Q: The target is N-(5'-phosphoribosyl)anthranilate isomerase from Alphaproteobacteria.

Target sequence: MSGQIWTMFAATSPFSPEIWLRDVFDSKAVTHGQVIRRKTRDIERYVGMQRFLDEVRQRGFQAVQNREQVIVFCNSAPIRRLV

Starting nanobody: EVQLVESGGGLVQPGGSLRLSCAASGFTDDYYIISWVRQAPGKGLEWIGRIYSNGATEYNPSLKSLVTISRDNSKNTLYLQMNSLRAEDTATYYCATEDLTDSGPGYAYWGQGTTVTVSS

Co-folded model of the target and the binder:
Amino acid sequence: MSGQIWTMFAATSPFSPEIWLRDVFDSKAVTHGQVIRRKTRDIERYVGMQRFLDEVRQRGFQAVQNREQVIVFCNSAPIRRLV
Amino acid sequence: EVQLVESGGGLVQPGGSLRLSCAASGFTDDYYIISWVRQAPGKGLEWIGRIYSNGATEYNPSLKSLVTISRDNSKNTLYLQMNSLRAEDTATYYCATEDLTDSGPGYAYWGQGTTVTVSS
Repeated sequence: MSGQIWTMFAATSPFSPEIWLRDVFDSKAVTHGQVIRRKTRDIERYVGMQRFLDEVRQRGFQAVQNREQVIVFCNSAPIRRLV
Repeated sequence: EVQLVESGGGLVQPGGSLRLSCAASGFTDDYYIISWVRQAPGKGLEWIGRIYSNGATEYNPSLKSLVTISRDNSKNTLYLQMNSLRAEDTATYYCATEDLTDSGPGYAYWGQGTTVTVSS
């Protein structure tokens, strides 16, 4: 039986914002120049939007926000809006 | 759907060591954060530590010297190594995915747990 406990909350655990951030950008999708998607609330909880976007900018990547998610294009190619 | 199955619990003598396993499946992307937590009889949840997709770990400072979390990428399996076990380490041990809730940090998917009893 899977123990889905989405309504239970554990005590707050400590975390390191910089470790989270490195994990995001160490993914194979990022190193292969692809596209990643992260929840806005996860970004805000772990590192804050400013720090996250600083990392995106430092890497020469571009990002857009759509509703509750941020999409990062992990390359330097221009983005062209088709519609 | 994400599924997590803990195993490796049992009876162990004080001072002993035990390695718990967490078989993970059903992830739809290559990004996840998994924690080990425990619940002693009649007590609340205690966070032990977490492992990130890239293998980095973080630990509860009060337990850091006694536990090690690791991963075997070839088996999609996570481990919790526990050493120098004491009676107060008797608990049900869970692995759980990390997620955010409106009320703060939480755990979205849990395994059924594996029970560790430390007794002579």

All structures and binding effects discussed here are computed predictions rather than measurements.

The first trial is D30N, numbering sequentially along each chain. The binder's Asp30, in CDR1, only grazes the target's Lys28. Is the variant worse at binding than the starting design?

A: Yes, it is predicted to be worse. No reliable pose emerges, and so faint an original contact doesn't explain the loss. The starting design remains the incumbent, the best so far.

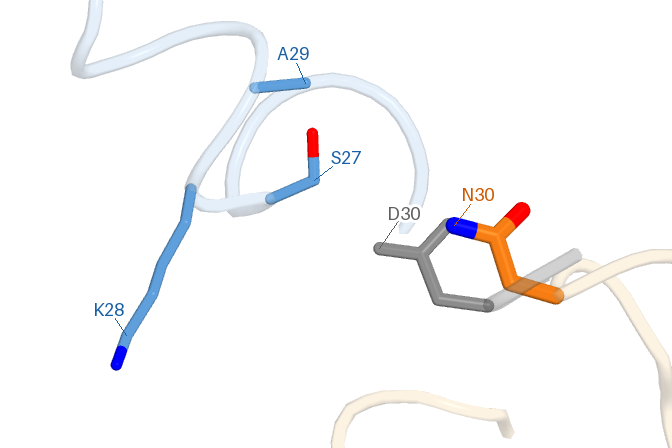
D30N is shown with the old side chain gray, the new one orange, and the target's Ser27, Lys28 and Ala29 blue. Throughout, dashed lines are the polar contacts of just the one model drawn; the description keeps to bonds found in a majority of the models.

Q: Ser53, in CDR2, hydrogen-bonds through its backbone to Asp23 on a target helix. What does S53R do to the strength of the complex?

A: It weakens it in the prediction, leaving the binder's placement uncertain. Arginine may be too bulky here, or its charge may be unwelcome near the target's Arg38.

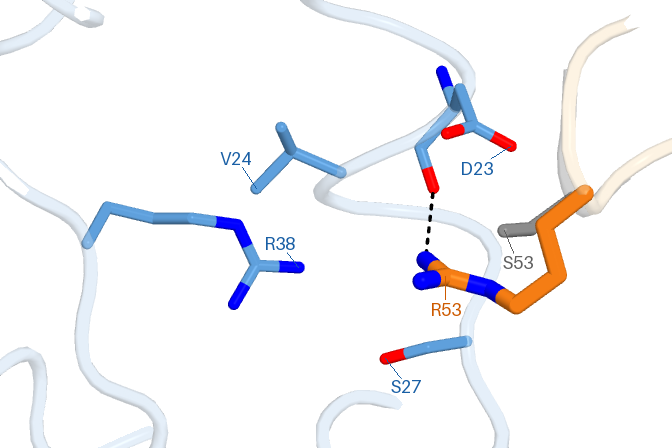
S53R appears beside the target's Asp23, Val24, Ser27 and Arg38.

Q: Next door, the binder's Tyr52 rests against the target's Ile19, Trp20 and Asp23. With Y52A, does the binder become less sticky?

A: Yes, it is expected to be less sticky, and it has no trustworthy pose. A methyl group probably cannot cover the largely hydrophobic helix face as the aromatic ring does.

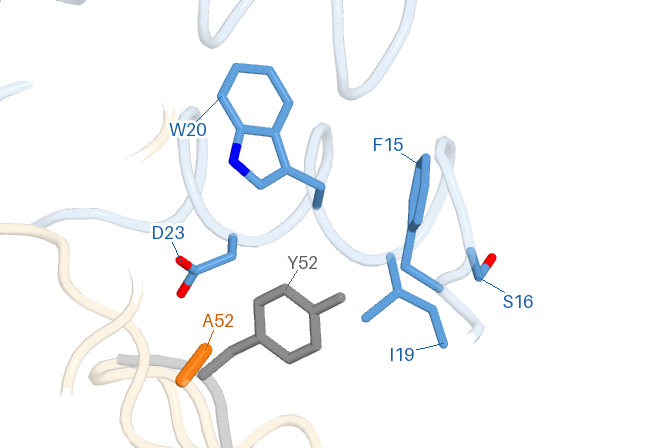
Y52A is overlaid on the earlier pose, near the target's Ile19, Trp20 and Asp23.

Q: Arg50, in CDR2, hydrogen-bonds to the target's Ser13 and the backbone of Pro14, while Pro105, in CDR3, brushes the target's Ala10. With R50F+P105Y, is binding tightened or loosened?

A: Loosened, by the look of the prediction, with no dependable pose. Phenylalanine cannot replace arginine's hydrogen bonds, and removing proline may relax CDR3, but the two effects can't be separated.

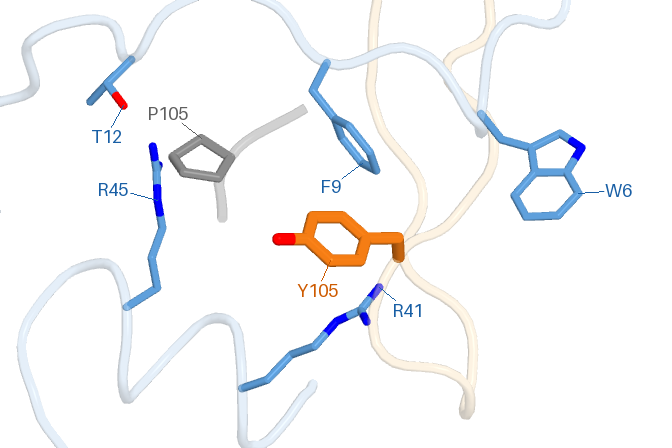
P105Y is overlaid on the earlier pose, with the target's Trp6, Phe9, Thr12 and Arg45.

Q: Asn54, in CDR2, lies against the target's Asp23, bonds to it through the backbone, and also hydrogen-bonds to the target's Asp26. Can you tell me whether N54A improves or worsens binding?

A: It improves predicted binding, and this variant becomes the incumbent. Ala54 keeps the backbone bond and nestles against both aspartates. The target's Asp23 also gains hydrogen bonds from the binder's Tyr31 and the backbones of Gly55 and Ala56. The smaller side chain seemingly lets the loop close around that carboxylate, outweighing the lost bond to Asp26.

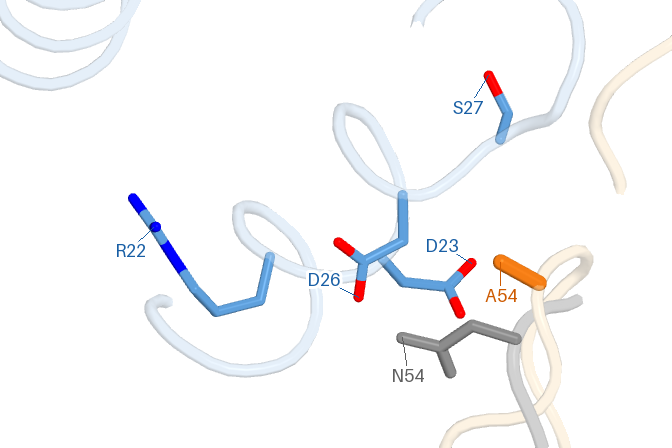
N54A is drawn with the target's Arg22, Asp23, Asp26 and Ser27.

Q: Ile34, in CDR1, has no lasting target contact. Tyr107, in CDR3, forms backbone-to-backbone hydrogen bonds with the target's Trp6 and Thr7 and leans on Phe9. Does I34M+Y107F improve binding, or is it a liability?

A: It's a predicted liability. Met34 still makes no steady contact, and Phe107 keeps Phe9 but loses the backbone bonds. That loss could account for the result, though methionine might also disturb the nanobody's own core.

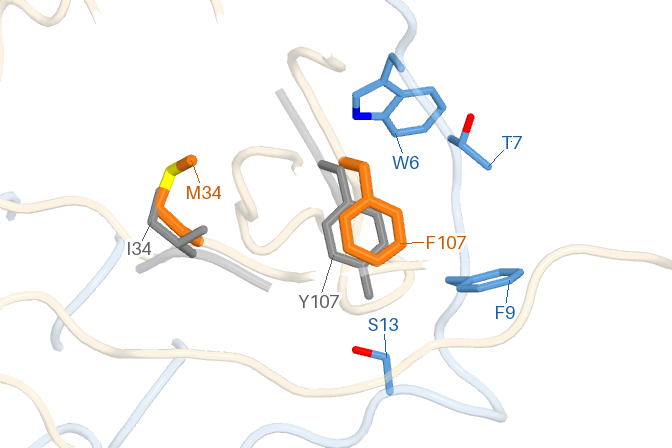
I34M+Y107F is shown with the target's Trp6, Thr7, Phe9 and Ser13.

Q: Ile33, in CDR1, sits against the target's Tyr46, and the binder's Tyr52 covers the target's Ile19, Trp20 and Asp23. Is I33M+Y52K worse at binding than the incumbent?

A: Yes, far worse as modelled, with no convincing pose. Charged, flexible lysine is probably a poor substitute for a ring on this surface, in keeping with Y52A, but Met33 may share the blame.

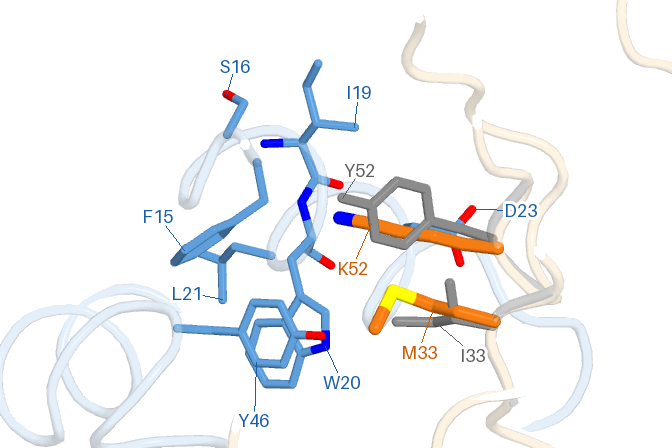
I33M+Y52K is overlaid on the earlier pose, near the target's Ile19, Trp20, Asp23 and Tyr46.

Q: Gly106, in CDR3, skims the target's Trp6, Thr7 and Met8. What does G106Y do to the strength of the complex?

A: Nothing notable is predicted, so the incumbent stays. Tyr106 finds no stable partner, and the binder's Tyr107 loses its backbone bond with the target's Thr7. The ring appears to be tolerated without adding useful packing.

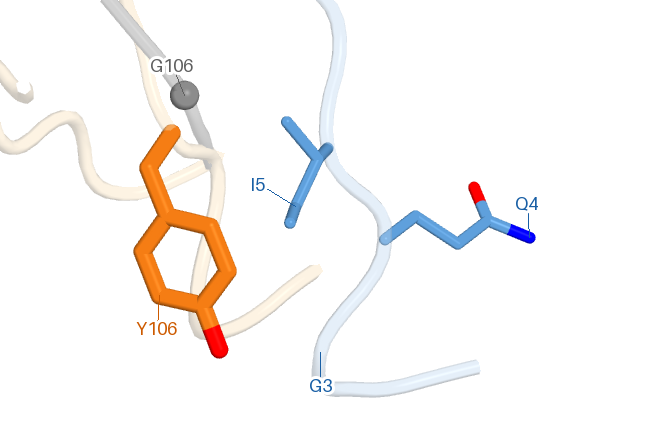
G106Y appears near the target's Gly3, Gln4 and Ile5, with the old binder overlaid on the new pose.

Q: The binder's Ser53 has its backbone bond to the target's Asp23, and Tyr107 engages the target's Trp6, Thr7 and Phe9. With S53D+Y107F, does the binder become less sticky?

A: No, it is computed to be stickier, and both edits join N54A in the incumbent. Asp53 keeps the backbone bond, Phe107 trades the old contacts for packing against the target's Met8, and the binder's Arg50 gains a bond to the backbone of the target's Ser13. Aspartate might suit the target's nearby Arg38, and phenylalanine suits a greasy methionine. Neither edit is tested alone, however, and Y107F also appears in a losing pair.

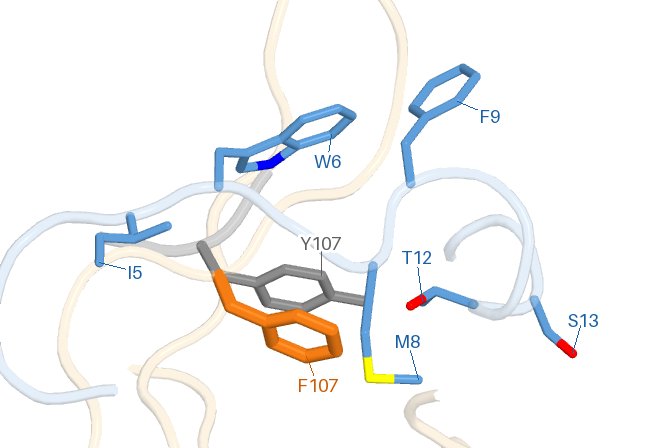
Y107F is drawn among the target's Trp6, Met8, Phe9 and Ser13.

Q: Thr101, in CDR3, has only glancing contact with the target's Trp6 and Arg45. With T101I, is binding tightened or loosened?

A: Loosened, going by the prediction. Ile101 hardly reaches the target's Arg41 and Arg45. The binder's Leu100 gains a backbone bond to Arg41 but leaves the target's Phe15, and Arg50 loses its newly gained bond. The extra hydrophobic bulk may shift CDR3 without finding anywhere to bury itself.

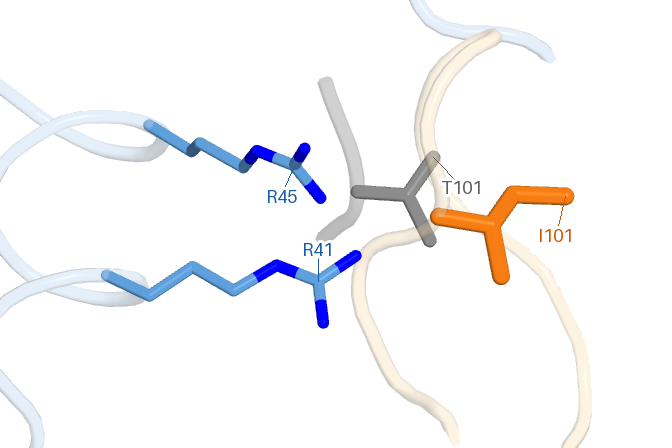
T101I appears by the target's Arg41 and Arg45, with the old binder overlaid on the new pose.

Q: The binder's Asp53 bonds through its backbone to the target's Asp23. Leu100, in CDR3, presses against the target's Phe15, Arg45 and Tyr46, with a backbone bond to Arg45. Does D53A+L100T improve or worsen binding?

A: It greatly worsens predicted binding. Ala53 keeps its backbone bond. Thr100 still meets Arg45 and Tyr46 and hydrogen-bonds to the target's Arg41, but loses Phe15. The binder's Tyr31 also loses its packing against the target's Trp20 and Val24 and its bond to Asp23. Threonine may be too short and polar for this aromatic patch, though removing Asp53's charge could contribute.

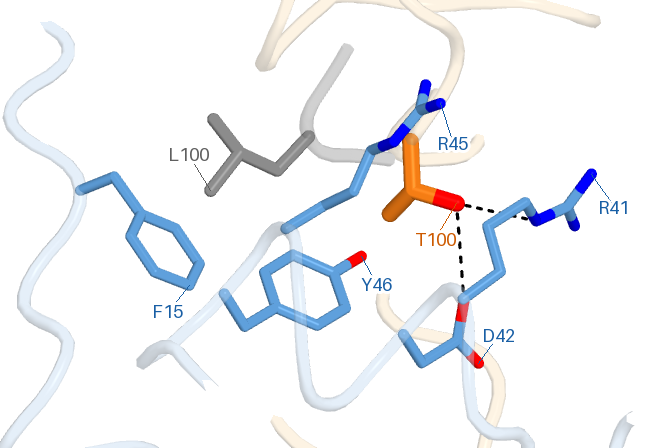
L100T is shown with the target's Phe15, Arg41, Arg45 and Tyr46.

Q: The binder's Ile33 contacts the target's Tyr46, while Gly104, in CDR3, just grazes the target's Phe9. Does I33V+G104Y improve binding, or is it a liability?

A: It's a severe liability in the prediction, and no credible pose remains. Valine may fall short of Tyr46, or tyrosine may block a turn that glycine permits. This trial can't distinguish the two.

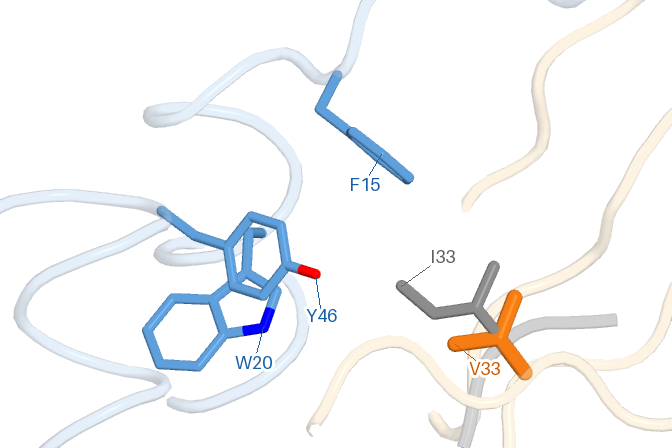
I33V is drawn beside the target's Phe15, Trp20 and Tyr46.

Q: In the incumbent, Gly106 only brushes the target's Trp6. Is the G106V variant worse at binding?

A: No, it's predicted to be better, and G106V is carried forward. Val106 settles against the target's Thr7. The binder's Glu98 gains a hydrogen bond to the target's Ser13, while Glu58 loses one to the target's Ser16. A compact, branched side chain plausibly fills space that glycine leaves empty and tyrosine fits poorly.

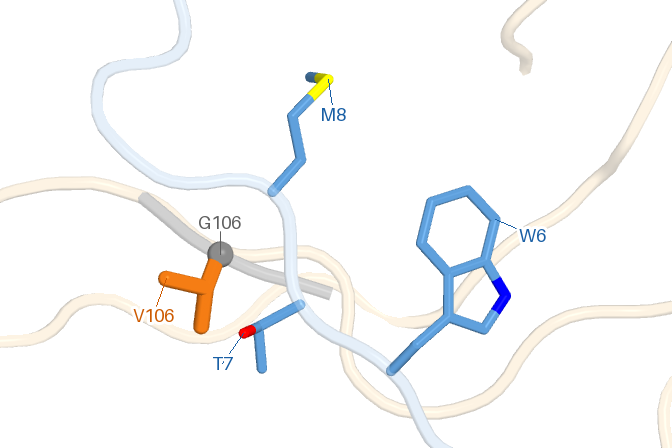
G106V appears alongside the target's Trp6, Thr7 and Met8.

Q: Tyr31, in CDR1, lies against the target's Trp20, Asp23, Val24 and Arg38, and hydrogen-bonds to Asp23. What does Y31H do to the strength of the complex?

A: It weakens the modelled complex. His31 touches and hydrogen-bonds to Arg38 alone, and the binder's Val106 comes off the target's Thr7. Histidine probably lacks the reach and hydrophobic surface to engage the helix as tyrosine does.

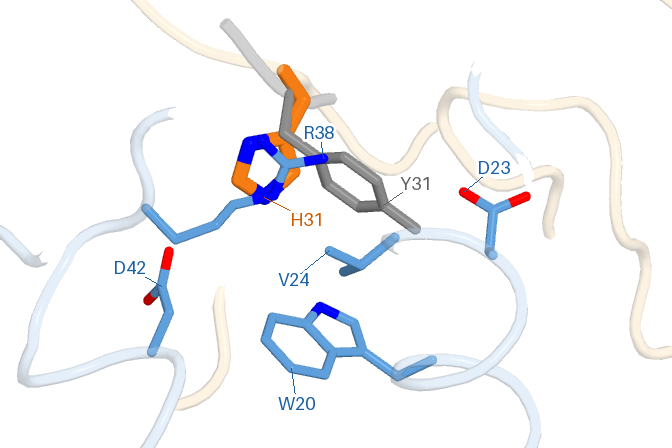
Y31H is shown among the target's Trp20, Asp23, Val24 and Arg38.

Q: The binder's Ala54 touches the target's Asp23 and Asp26, with a backbone bond to Asp23. Ala108, in CDR3, pairs backbones with the target's Trp6. With A54G+A108P, does the binder become less sticky?

A: Yes, less sticky as computed, and the pose shifts. Gly54 keeps the bond but loses the packing, and Pro108 merely skims the target's Ile5. The binder's Asp53 and Val106 lose their holds on the target's Asp23 and Thr7, respectively. Either edit could be responsible, since glycine lacks alanine's methyl and proline has no backbone NH to donate.

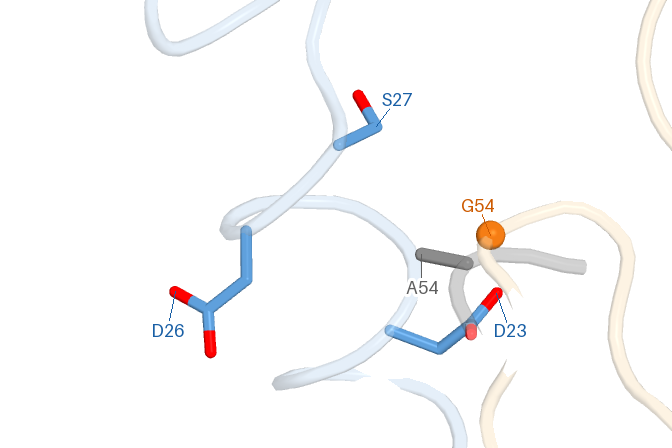
A54G is drawn with the target's Asp23, Asp26 and Ser27.

Q: I33D replaces the binder's isoleucine that rests on the target's Tyr46. Is binding tightened or loosened?

A: Sharply loosened, according to the prediction. Asp33 makes only faint contact with the target's Trp20 and Tyr46. The binder's Tyr31 swaps its Trp20 and Val24 packing and its Asp23 bond for hydrogen bonds to the target's Asp42 and Lys39 backbone, while Ala54 picks up the target's Ser27. Burying a charge among aromatic residues is likely too costly for these contacts to repay.

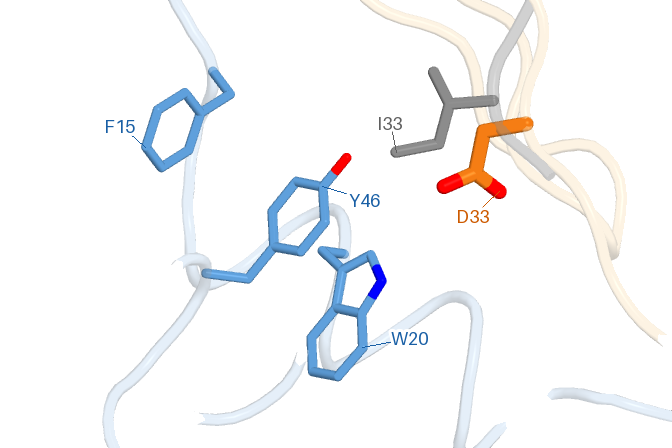
I33D appears near the target's Phe15, Trp20 and Tyr46.

Q: The binder's Tyr52 covers the target's Ile19, Trp20 and Asp23, and Asp102, in CDR3, forms a salt bridge with the target's Arg45. Can you tell me whether Y52T+D102S improves or worsens binding?

A: It makes expected binding much worse, with no reliable pose. Threonine lacks the ring's breadth and serine cannot form a salt bridge, so both edits may contribute.

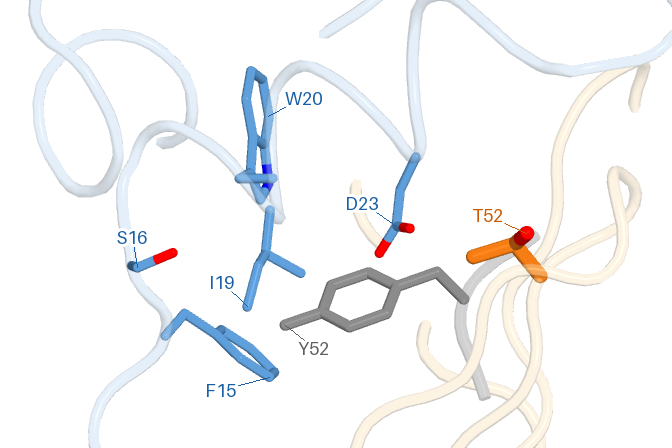
Y52T is shown with the target's Phe15, Ile19, Trp20 and Asp23.

Q: Which design is best overall?

A: The one carrying S53D+N54A+G106V+Y107F. It is predicted to bind far better than the start, with moderate confidence in its modelled interface.

Final sequence: EVQLVESGGGLVQPGGSLRLSCAASGFTDDYYIISWVRQAPGKGLEWIGRIYDAGATEYNPSLKSLVTISRDNSKNTLYLQMNSLRAEDTATYYCATEDLTDSGPVFAYWGQGTTVTVSS

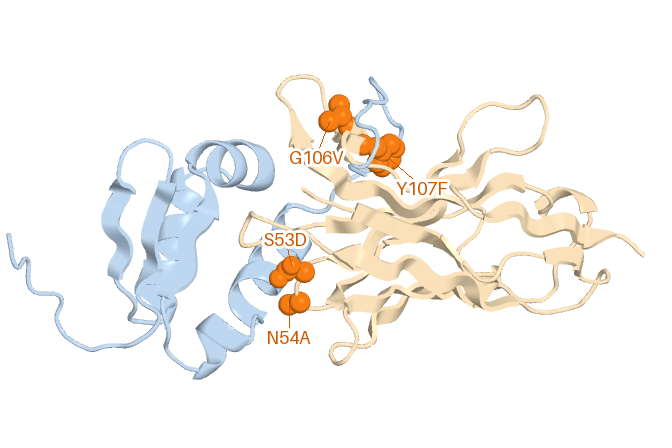
The whole final complex is shown with the target pale blue, the binder pale orange, and the side chains changed by S53D+N54A+G106V+Y107F as orange spheres.

Q: What does this target want from a binder?

A: The predictions favor tyrosines at binder positions 31 and 52 against the target helix bearing Ile19, Trp20 and Asp23. They also favor a CDR2 backbone that wraps Asp23 from positions 53 to 56, with alanine at 54. Aliphatic side chains suit the aromatic patch, where the binder's Ile33 meets the target's Tyr46 and Leu100 meets both Tyr46 and Phe15. Valine suits position 106, while Asp53 and Phe107 are supported only as a pair.

Polar contacts surround this core. The binder's Arg50 and Glu98 hydrogen-bond to the target's Ser13, and its Ala108 and Trp110 pair backbones with the target's Trp6 and Gln4. The binder's Asp29, Asp30 and Asp102 form salt bridges with the target's Lys39, Arg37 and Arg45, respectively.

The predictions argue against shrinking either tyrosine, neutralizing Asp30, or placing aspartate at 33, arginine at 53 or isoleucine at 101. Less certainly, because those edits come in pairs, they also discourage replacing Arg50, Leu100 or Asp102, or putting proline at 108, where the backbone bonds to the target.